# Mutating a minibinder against a bacterial CopG domain-containing protein

The surface covered by the binder was largely helical, mixing aliphatic and aromatic side chains with polar and positively charged ones. It belonged to a bacterial ribbon-helix-helix CopG domain-containing protein, and the binder was a 66-residue miniprotein. All structures and effects on binding described here were computed, not measured.

Target sequence: MSEIVSLELPGESLRSAQEVASRTHRRVEDVLVEWIDKAAAEVPVESLSDESILSLCDMQMTDADQETLSRLLSRNRENRLSELERRQLGDLMTVYRRGLVRKAQAWKEAVARGLKASLS

Starting binder: MSEIDFSNFSKEEREAIEKMVIYYAILKGVLDKEDLEEFKDELLKKVDKNFSSEIKEILKELLEEL

In silico complex, binder last:
């Protein structure tokens, strides 16, 4: 489940995000979330605190995004995607893939640190 | 009633793939290269039999990023 956070941005950061959003036909909020996710993904999982590692282990795609992804993949298999839907699928797949890789890396690190039980 | 549709990317399919990726990542930390490659091949064969080709390609890409 995602949560809503309210932020006050420096003017320069907001203008940069607005420019990108305008150029890419996206909401400013979506650009900001992407930037935050990219910055967080640059931190090696191995350097994170135990609490952060455990939080990543429990991370899940929202039910809404999962339903959207499933629908778009089904339509792609039938070769019925519009151009907008194709871009939407690509973006959602990137988010899904990146999140799952980070979660898996967190599980590997959690086991190595003794925070989670090993496989056997 | 509900039937698991292996041709679709459902929540159940996503959870199964997620578990496979997590197990692979953990095993990558403890298995040598030869044993890990065998496990990867077995995972891909299992997915090929039980899931669509799109889901198999997703799994393959995920394992390569680890």
């Amino acid at each position: 489940m995602s949560e809503i956070v309210s932020l006050e941005l420096p003017g320069e950061s907001l203008r940069s995000a607005q420019e990108v959003a305008s150029r890419t036909h996206r909401r400013v909020e979506d650009v900001l979330v992407e930037w935050i996710d990219k910055a967080a993904a640059e931190v090696p999982v191995e350097s994170l605190s135990d609490e952060s590692i455990l939080s990543l282990c429990d991370m899940q795609m929202t039910d809404a995004d999962q339903e959207t992804l499933s629908r778009l993949l089904s339509r792609n298999r039938e070769n019925r995607l519009s151009e907008l839907e194709r871009r939407q699928l690509g973006d959602l797949m990137t988010v899904y893939r990146r999140g799952l890789v980070r979660k898996a890396q967190a599980w590997k690190e959690a086991v190595a640190r003794g925070l989670k039980a090993s496989l056997s | 009633m509900s039937e698991i549709d292996f041709s679709n990317f459902s929540k159940e399919e996503r959870e199964a793939i997620e578990k496979m990726v997590i197990y692979y990542a953990i095993l990558k930390g403890v298995l040598d290269k030869e044993d890990l490659e065998e496990f990867k091949d077995e995972l891909l064969k299992k997915v090929d039999k039980n899931f669509s080709s799109e889901i198999k390609e997703i799994l393959k890409e995920l394992l390569e990023e680890l």

In the starting model, binder helix 1 ran from target M61 and Y96, past L100 and A104, to W107, V111 and L119. Binder helix 3 lay along target R77, M93, R97 and V101, while the loop before helix 1 reached target L69, S70 and Y96. Each step mutated the current lead, meaning the best design up to that point, and was compared with it. Mutations always refer to the binder.

## Step 1. E18L

E18L, in helix 1, was predicted to diminish binding severely. The glutamate had rested against target L100 and formed a salt bridge with target K103. With leucine in its place, the binder could not be positioned reliably, so no new contacts could be assigned. Leucine is a natural neighbour for another leucine but carries no charge, which suggested that this position needed more than nonpolar contact. The starting design remained the lead.

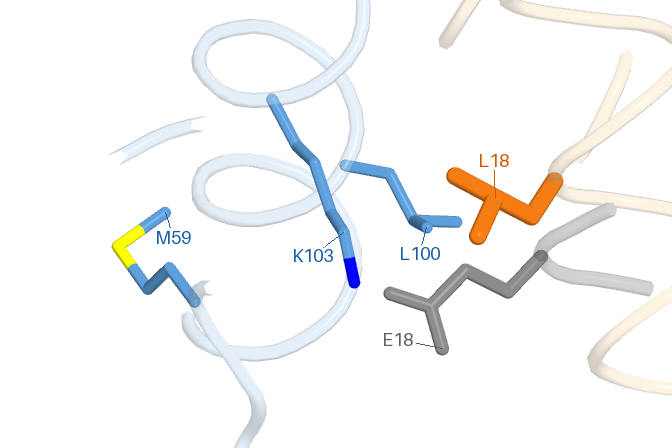
E18L with target M59, L100 and K103; in the close-ups, the old side chain is gray, the new one orange and target residues blue. Throughout, dashed lines are the polar contacts of just the one model drawn; the text counts only contacts that most of the models share.

## Step 2. E18S and A25F

Combining E18S and A25F, both in helix 1, sharply diminished predicted binding. No dependable bound structure emerged. Serine removed the charge that had paired with target K103, while phenylalanine put a large ring where a methyl group had met target A104. Lost charge and crowding were both plausible causes, and this variant could not separate them. Neither mutation was kept.

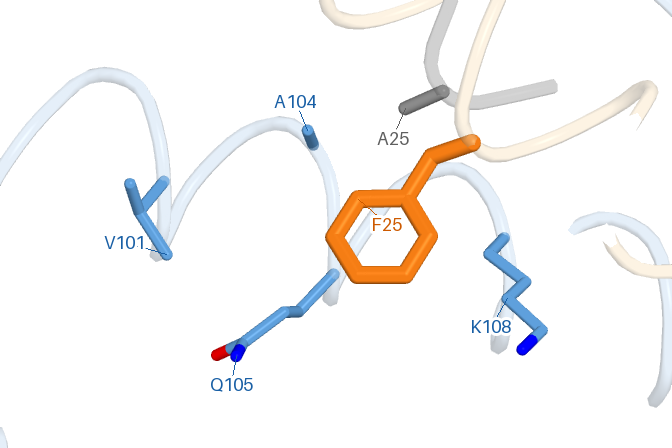
A25F beside target V101, A104, Q105 and K108.

## Step 3. E61D

The helix 3 mutation E61D left predicted binding essentially unchanged. Aspartate formed a salt bridge with target R97, just as glutamate had. The long, flexible arginine could apparently accommodate an acidic partner that was shorter by one methylene group. With nothing gained, the lead kept E61.

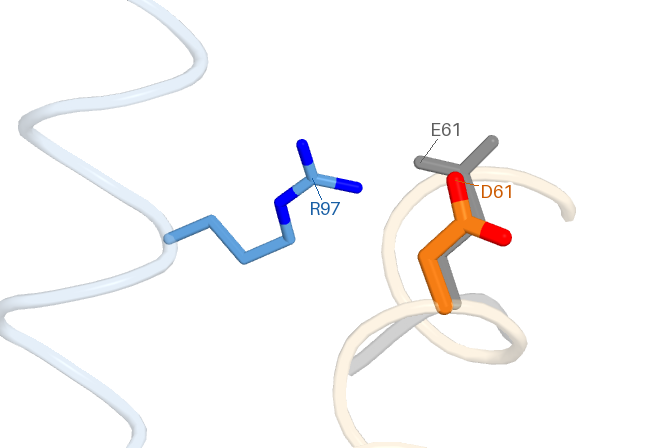
E61D and target R97.

## Step 4. I22N

A large loss of binding was predicted for I22N in helix 1. Isoleucine had lain against target A104 and W107, whereas the asparagine variant had no well-defined placement on the target. An amide covered by a methyl group and an indole face would give up hydrogen bonds to water with little to replace them, which probably explained the loss. I22 was retained.

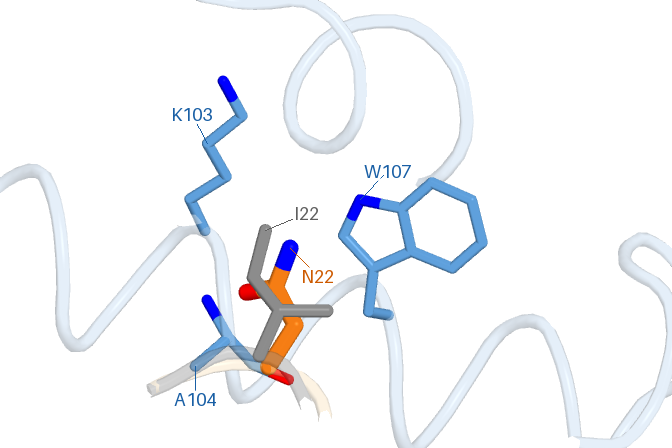
I22N among target K103, A104 and W107.

## Step 5. K11H and E18A

Together, the helix 1 mutations K11H and E18A were predicted to diminish binding greatly. Binder K11 had only grazed target Q66, while E18 had engaged target L100 and K103. The modelled complex was too uncertain to show what either replacement did. Removal of the acid at position 18 echoed step 1, although a contribution from the histidine could not be excluded. The pair was discarded.

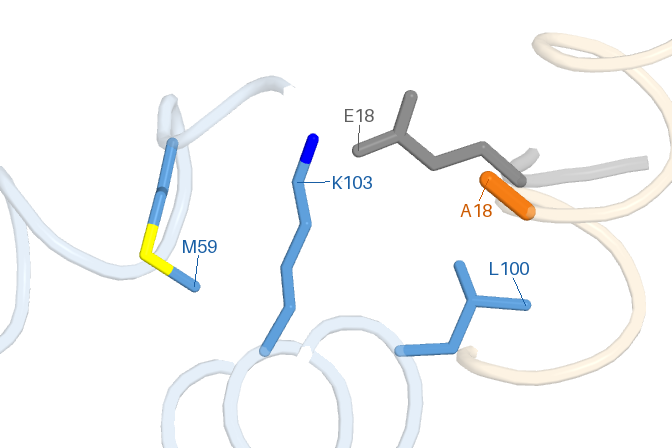
E18A with target M59, L100 and K103.

## Step 6. G29Q and E65V

Predicted binding diminished when G29Q in helix 1 was paired with E65V in helix 3. Glutamine leaned on target K108, which glycine had hardly reached, and valine maintained the glutamate's contact with target V101. These contacts did not explain the decline. Valine favors helices less than glutamate does, and glycine permits unusual backbone angles near helix ends, so either mutation might have strained the binder. Neither was carried forward.

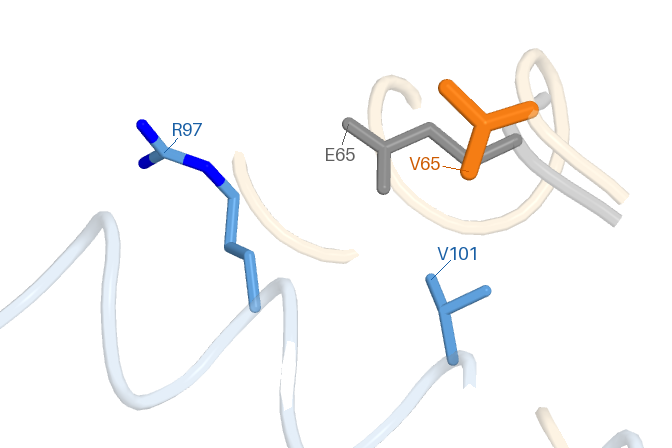
E65V near target R97 and V101.

## Step 7. L62R

Introducing L62R into helix 3 was predicted to diminish binding drastically. Leucine had sat against target R97 and L100, and the arginine variant yielded no trustworthy binding arrangement. A positive charge here would probably have been both repelled by the target arginine and poorly solvated beside the target leucine. The lead was unchanged.

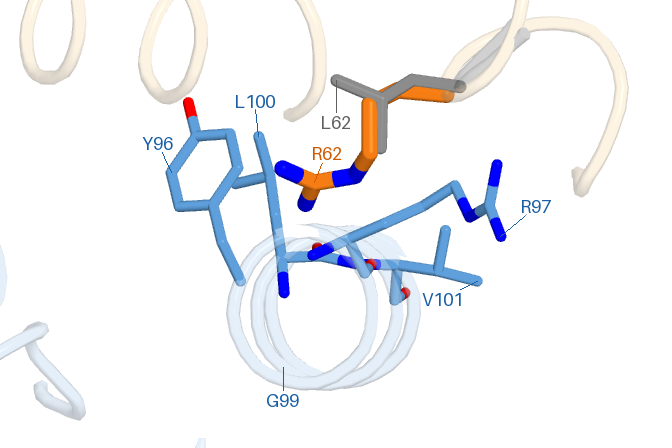
L62R, with the variant superimposed on the earlier design's pose, alongside target Y96, R97, G99, L100 and V101.

## Step 8. N8W

N8W, in the loop before helix 1, made little difference to predicted binding. The asparagine had no persistent contact with the target at this stage, while tryptophan reached target M93. An indole and a methionine are compatible partners, but the new contact brought no net benefit, perhaps because fixing a large side chain on a loop has a cost of its own. N8 stayed.

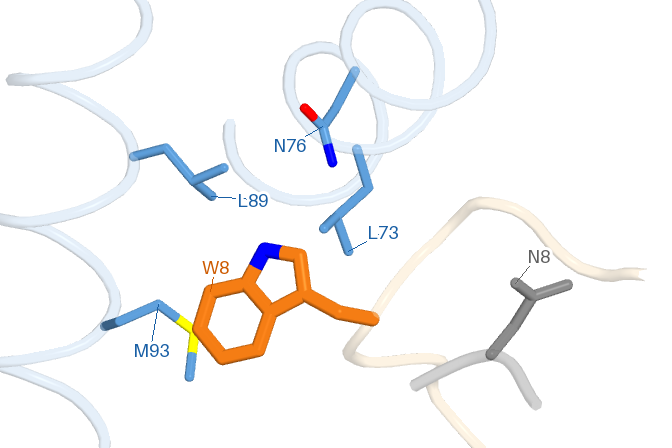
N8W, with the old binder superimposed on the new pose, alongside target L73, N76, L89 and M93.

## Step 9. S53D

The helix 3 mutation S53D was predicted to boost binding. Neither serine nor aspartate touched the target consistently, so direct contacts offered no explanation. Aspartate near the beginning of a helix can stabilize it, and added negative charge might have suited a surface rich in arginine and lysine, but both ideas were conjecture. This variant became the current lead.

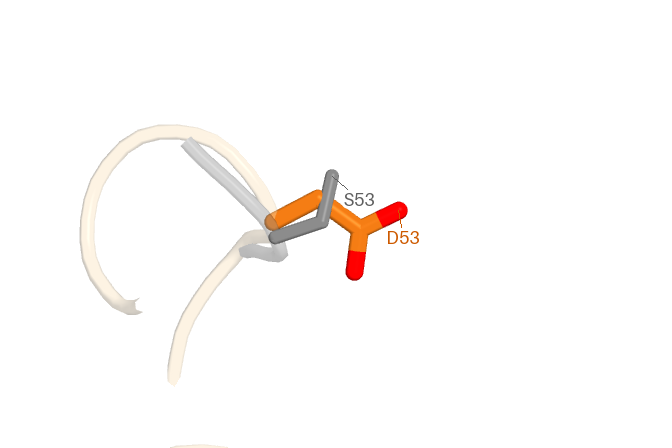
S53D, with no target residue close enough to be drawn.

## Step 10. I26M

With I26M in helix 1, predicted binding diminished. In the current lead, isoleucine contacted target V111; methionine instead lay against target W107 and L119. Both side chains are hydrophobic, so the difference probably lay in shape, with the branched, more rigid isoleucine fitting this patch better than a flexible straight chain. The mutation was dropped.

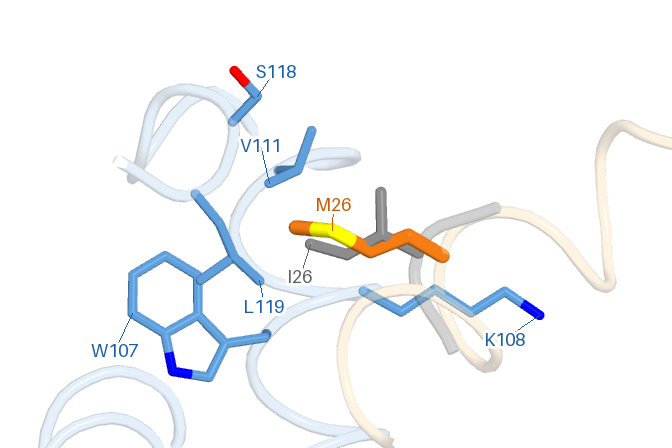
I26M among target W107, K108, V111, S118 and L119.

## Step 11. L62F

Predicted binding was about the same after L62F in helix 3. Phenylalanine preserved the leucine's contacts with target R97 and L100 and extended to target Y96. Elsewhere, the backbone of binder N8 gained a hydrogen bond to target S70, and binder E18 gained one to target Y96. Set beside L62R, this suggested that the site tolerated a larger nonpolar group far better than a positive charge, although the added contacts gave no advantage. The lead kept leucine.

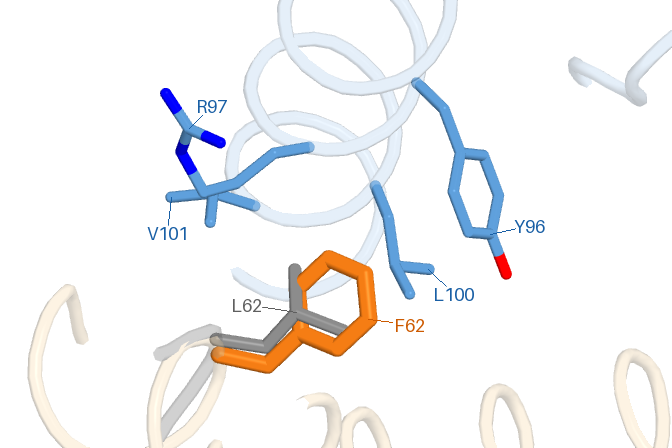
L62F with target Y96, R97, L100 and V101.

## Step 12. S10A

The loop mutation S10A was predicted to diminish binding. Serine had brushed target Q66, whereas alanine made only marginal contact with target L73, and the neighbouring binder F9 lost its contact with target Y96. A serine just before a helix often caps it by hydrogen bonding to the backbone. Removing that hydroxyl may therefore have loosened the loop and displaced F9. S10 was retained.

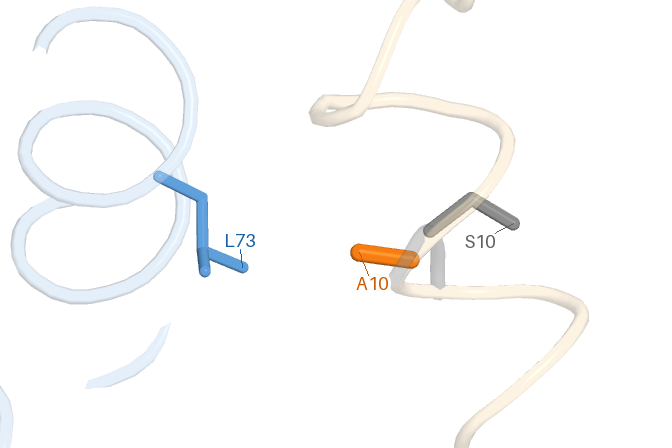
S10A, with the old binder superimposed on the new pose, near target L73.

## Step 13. Y23F

Y23F, in helix 1, also diminished predicted binding. Tyrosine had lightly touched target S118 and L119, at the end of the target chain, and phenylalanine kept only the faint contact with L119. The hydroxyl may have offered a useful polar group at this edge of the interface, though such slight contacts did not establish a cause. The mutation was not adopted.

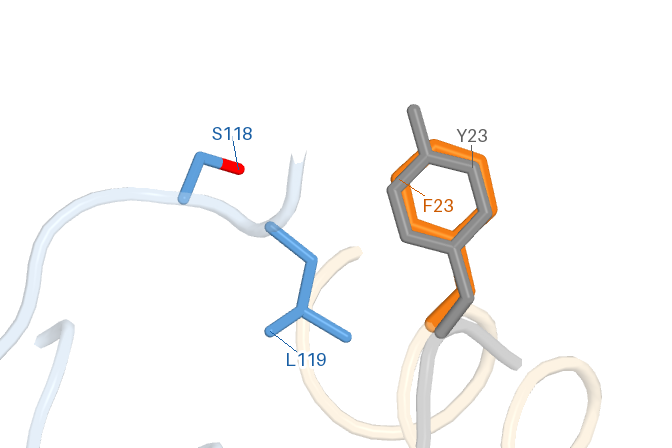
Y23F beside target S118 and L119.

## Step 14. E18D

For E18D in helix 1, the prediction was a boost in binding. Glutamate had contacted target L100 and K103, forming a salt bridge with the lysine. Aspartate stayed against L100 but gave up that bridge and hydrogen bonded to target Y96. The K103 pairing was thus dispensable: the shorter side chain seemed to place its carboxylate well for the tyrosine hydroxyl. The earlier replacements at this position had all removed the acid altogether. E18D joined S53D in the current lead.

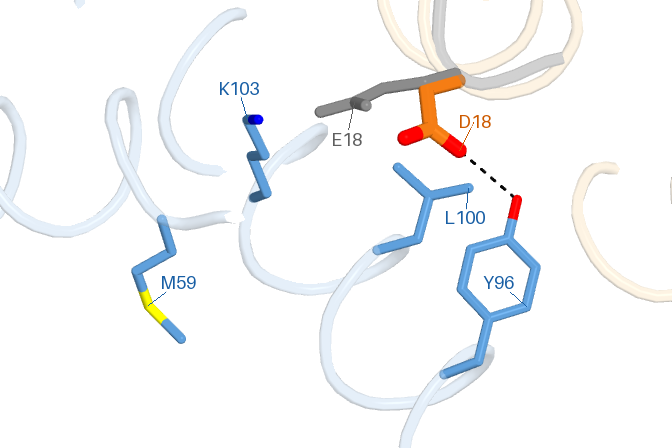
E18D with target M59, Y96, L100 and K103.

## Step 15. F9Y and L62I

The loop mutation F9Y and the helix 3 mutation L62I were jointly predicted to boost binding. Binder F9 had contacted target L69, L73 and Y96, with backbone hydrogen bonds to target Q66 and S70. Tyrosine kept those bonds and, while losing contact with the leucines, both lay against Y96 and hydrogen bonded to it. Isoleucine at position 62 added target V101 to the existing contacts with R97 and L100.

Elsewhere, binder D18 settled against target Y96, and binder I55 met target L73 and M93. Better polar pairing around Y96 and a closer fit of helix 3 were both plausible, but neither mutation was tested alone. Both entered the current lead.

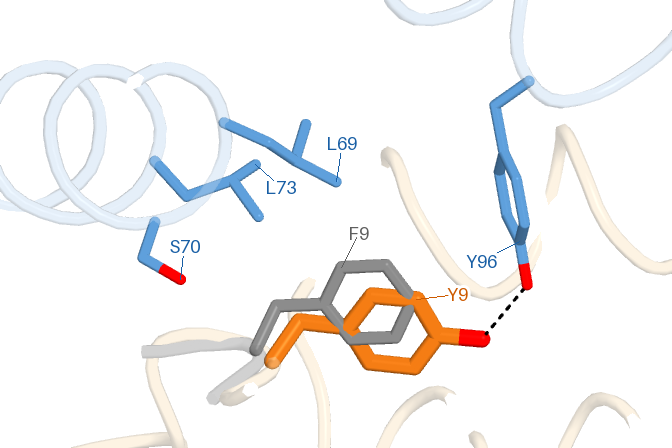
F9Y among target L69, S70, L73 and Y96.

## Step 16. N8H and L59P

Pairing N8H in the loop with L59P in helix 3 was predicted to diminish binding. By now, binder N8 lay against target S70 and S74 and hydrogen bonded to R77 and, through its backbone, to S70. Histidine made no lasting contact, and proline lost the leucine's slight contact with target Y96. Binder Y9 also lost its hydrogen bonds to target Q66, S70 and Y96.

New contacts appeared, including a salt bridge from binder E13 to target R77, but apparently did not compensate. Histidine could have unsettled the loop, or proline could have distorted helix 3. Both were set aside.

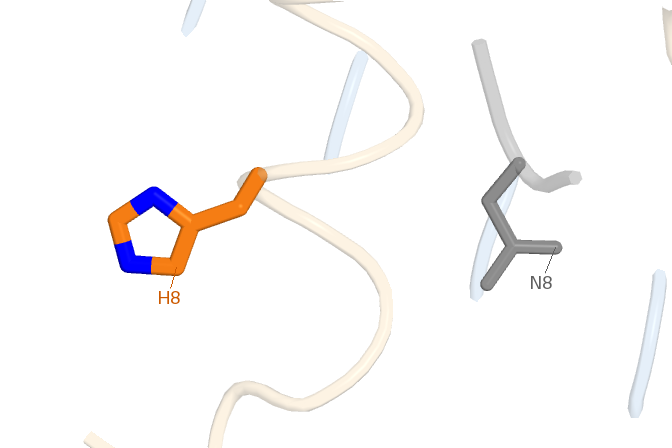
N8H, with the old binder superimposed on the new pose and no target residue close enough to be drawn.

## Step 17. E61L and L66M

Predicted binding diminished steeply with E61L in helix 3 and L66M at the binder's C terminus. Leucine at position 61 still touched target R97 but could not form the salt bridge. Methionine at position 66 kept target V101 and lost A104. Farther away, binder K11 lost a salt bridge to target D63, the N8 backbone lost its bond to target S70, and binder Y9 regained target L69 and L73. Since E61D had been tolerated, loss of the acid was a reasonable suspect, but its effect was not isolated. The lead stood.

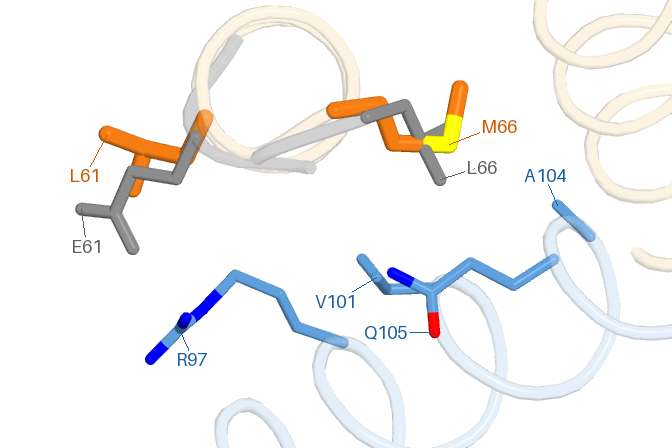
L66M and E61L with target R97, V101, A104 and Q105.

## Step 18. R14L

R14L, in helix 1, was predicted to diminish binding substantially. Arginine had lain against target M61, Q66 and Y96 and hydrogen bonded to Q66. Leucine instead contacted target L69, L73 and Y96, with a backbone hydrogen bond to Y96. The adjoining loop rearranged: binder N8 lost its bonds to target S70 and R77, and binder Y9 its bond to target Q66, while binder E13 paired with target R77. Arginine's reach and polar tip probably helped hold this region in register, which new hydrophobic contacts could not do. R14 was kept.

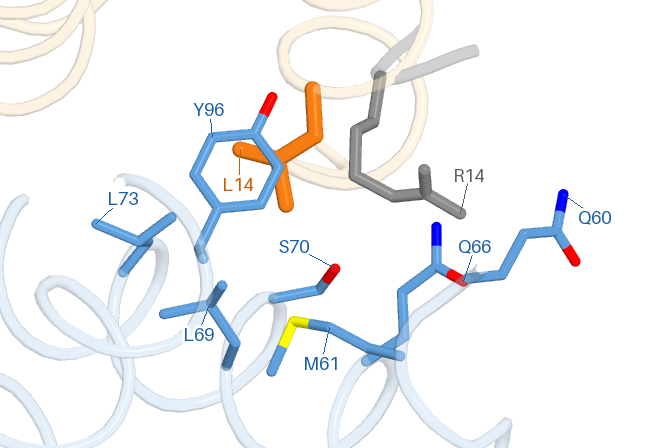
R14L among target Q60, M61, Q66, L69, S70, L73 and Y96.

## Step 19. D18A

A marked fall in predicted binding followed D18A in helix 1. Alanine still touched target L100 but lost both the contact and the hydrogen bond with target Y96. Binder R14 shifted toward target L69 and S70, while binder N8 lost its bonds to target S70 and R77, and binder Y9 its bond to target Q66. As a single mutation, D18A supported the inference that the carboxylate helped organize the interface beyond its immediate neighbours. It was not carried forward.

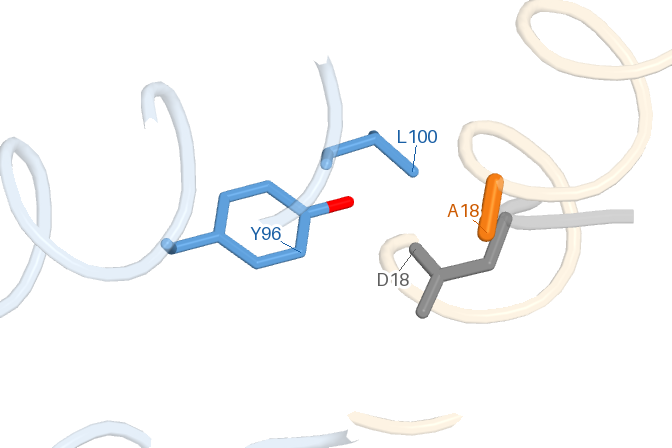
D18A with target Y96 and L100.

## The final design

The best design was that of step 15, carrying F9Y, E18D, S53D and L62I. It was predicted to bind far better than the starting design, and its interface was modelled with confidence.

Final binder: MSEIDFSNYSKEEREAIDKMVIYYAILKGVLDKEDLEEFKDELLKKVDKNFSDEIKEILKEILEEL

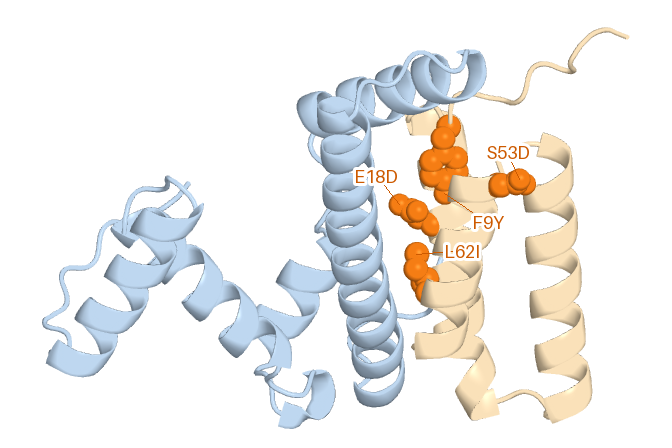
The whole final complex, with the target in pale blue, the binder in pale orange and side chains that differ from the start as orange spheres.

## What the predictions favored for this target

The predictions favored a polar network around target Y96. Binder position 18 needed an acid, preferably aspartate, and position 14 favored arginine reaching target Q66. Tyrosine at position 9 also bonded to Y96, although its benefit was seen only together with I62. The loop around it, including N8, was held against target Q66, S70 and R77.

Nonpolar side chains carried much of the remaining interface: binder I22 against target A104 and W107, I26 against W107 and V111, I55 and I58 against M93, and I62 against L100 and V101. Leucine and phenylalanine performed similarly at position 62. Either acid at position 61 paired with target R97, and the models preferred serine at 10, tyrosine at 23 and, without any direct contact, aspartate at 53.

The clearest things to avoid were removing the acid at 18, replacing the arginine at 14 with leucine, and placing a polar amide at 22 or a positive charge at 62. Added hydrophobic contact alone did not reliably boost predicted binding, and it was a poor exchange when the polar contacts around the loop were lost.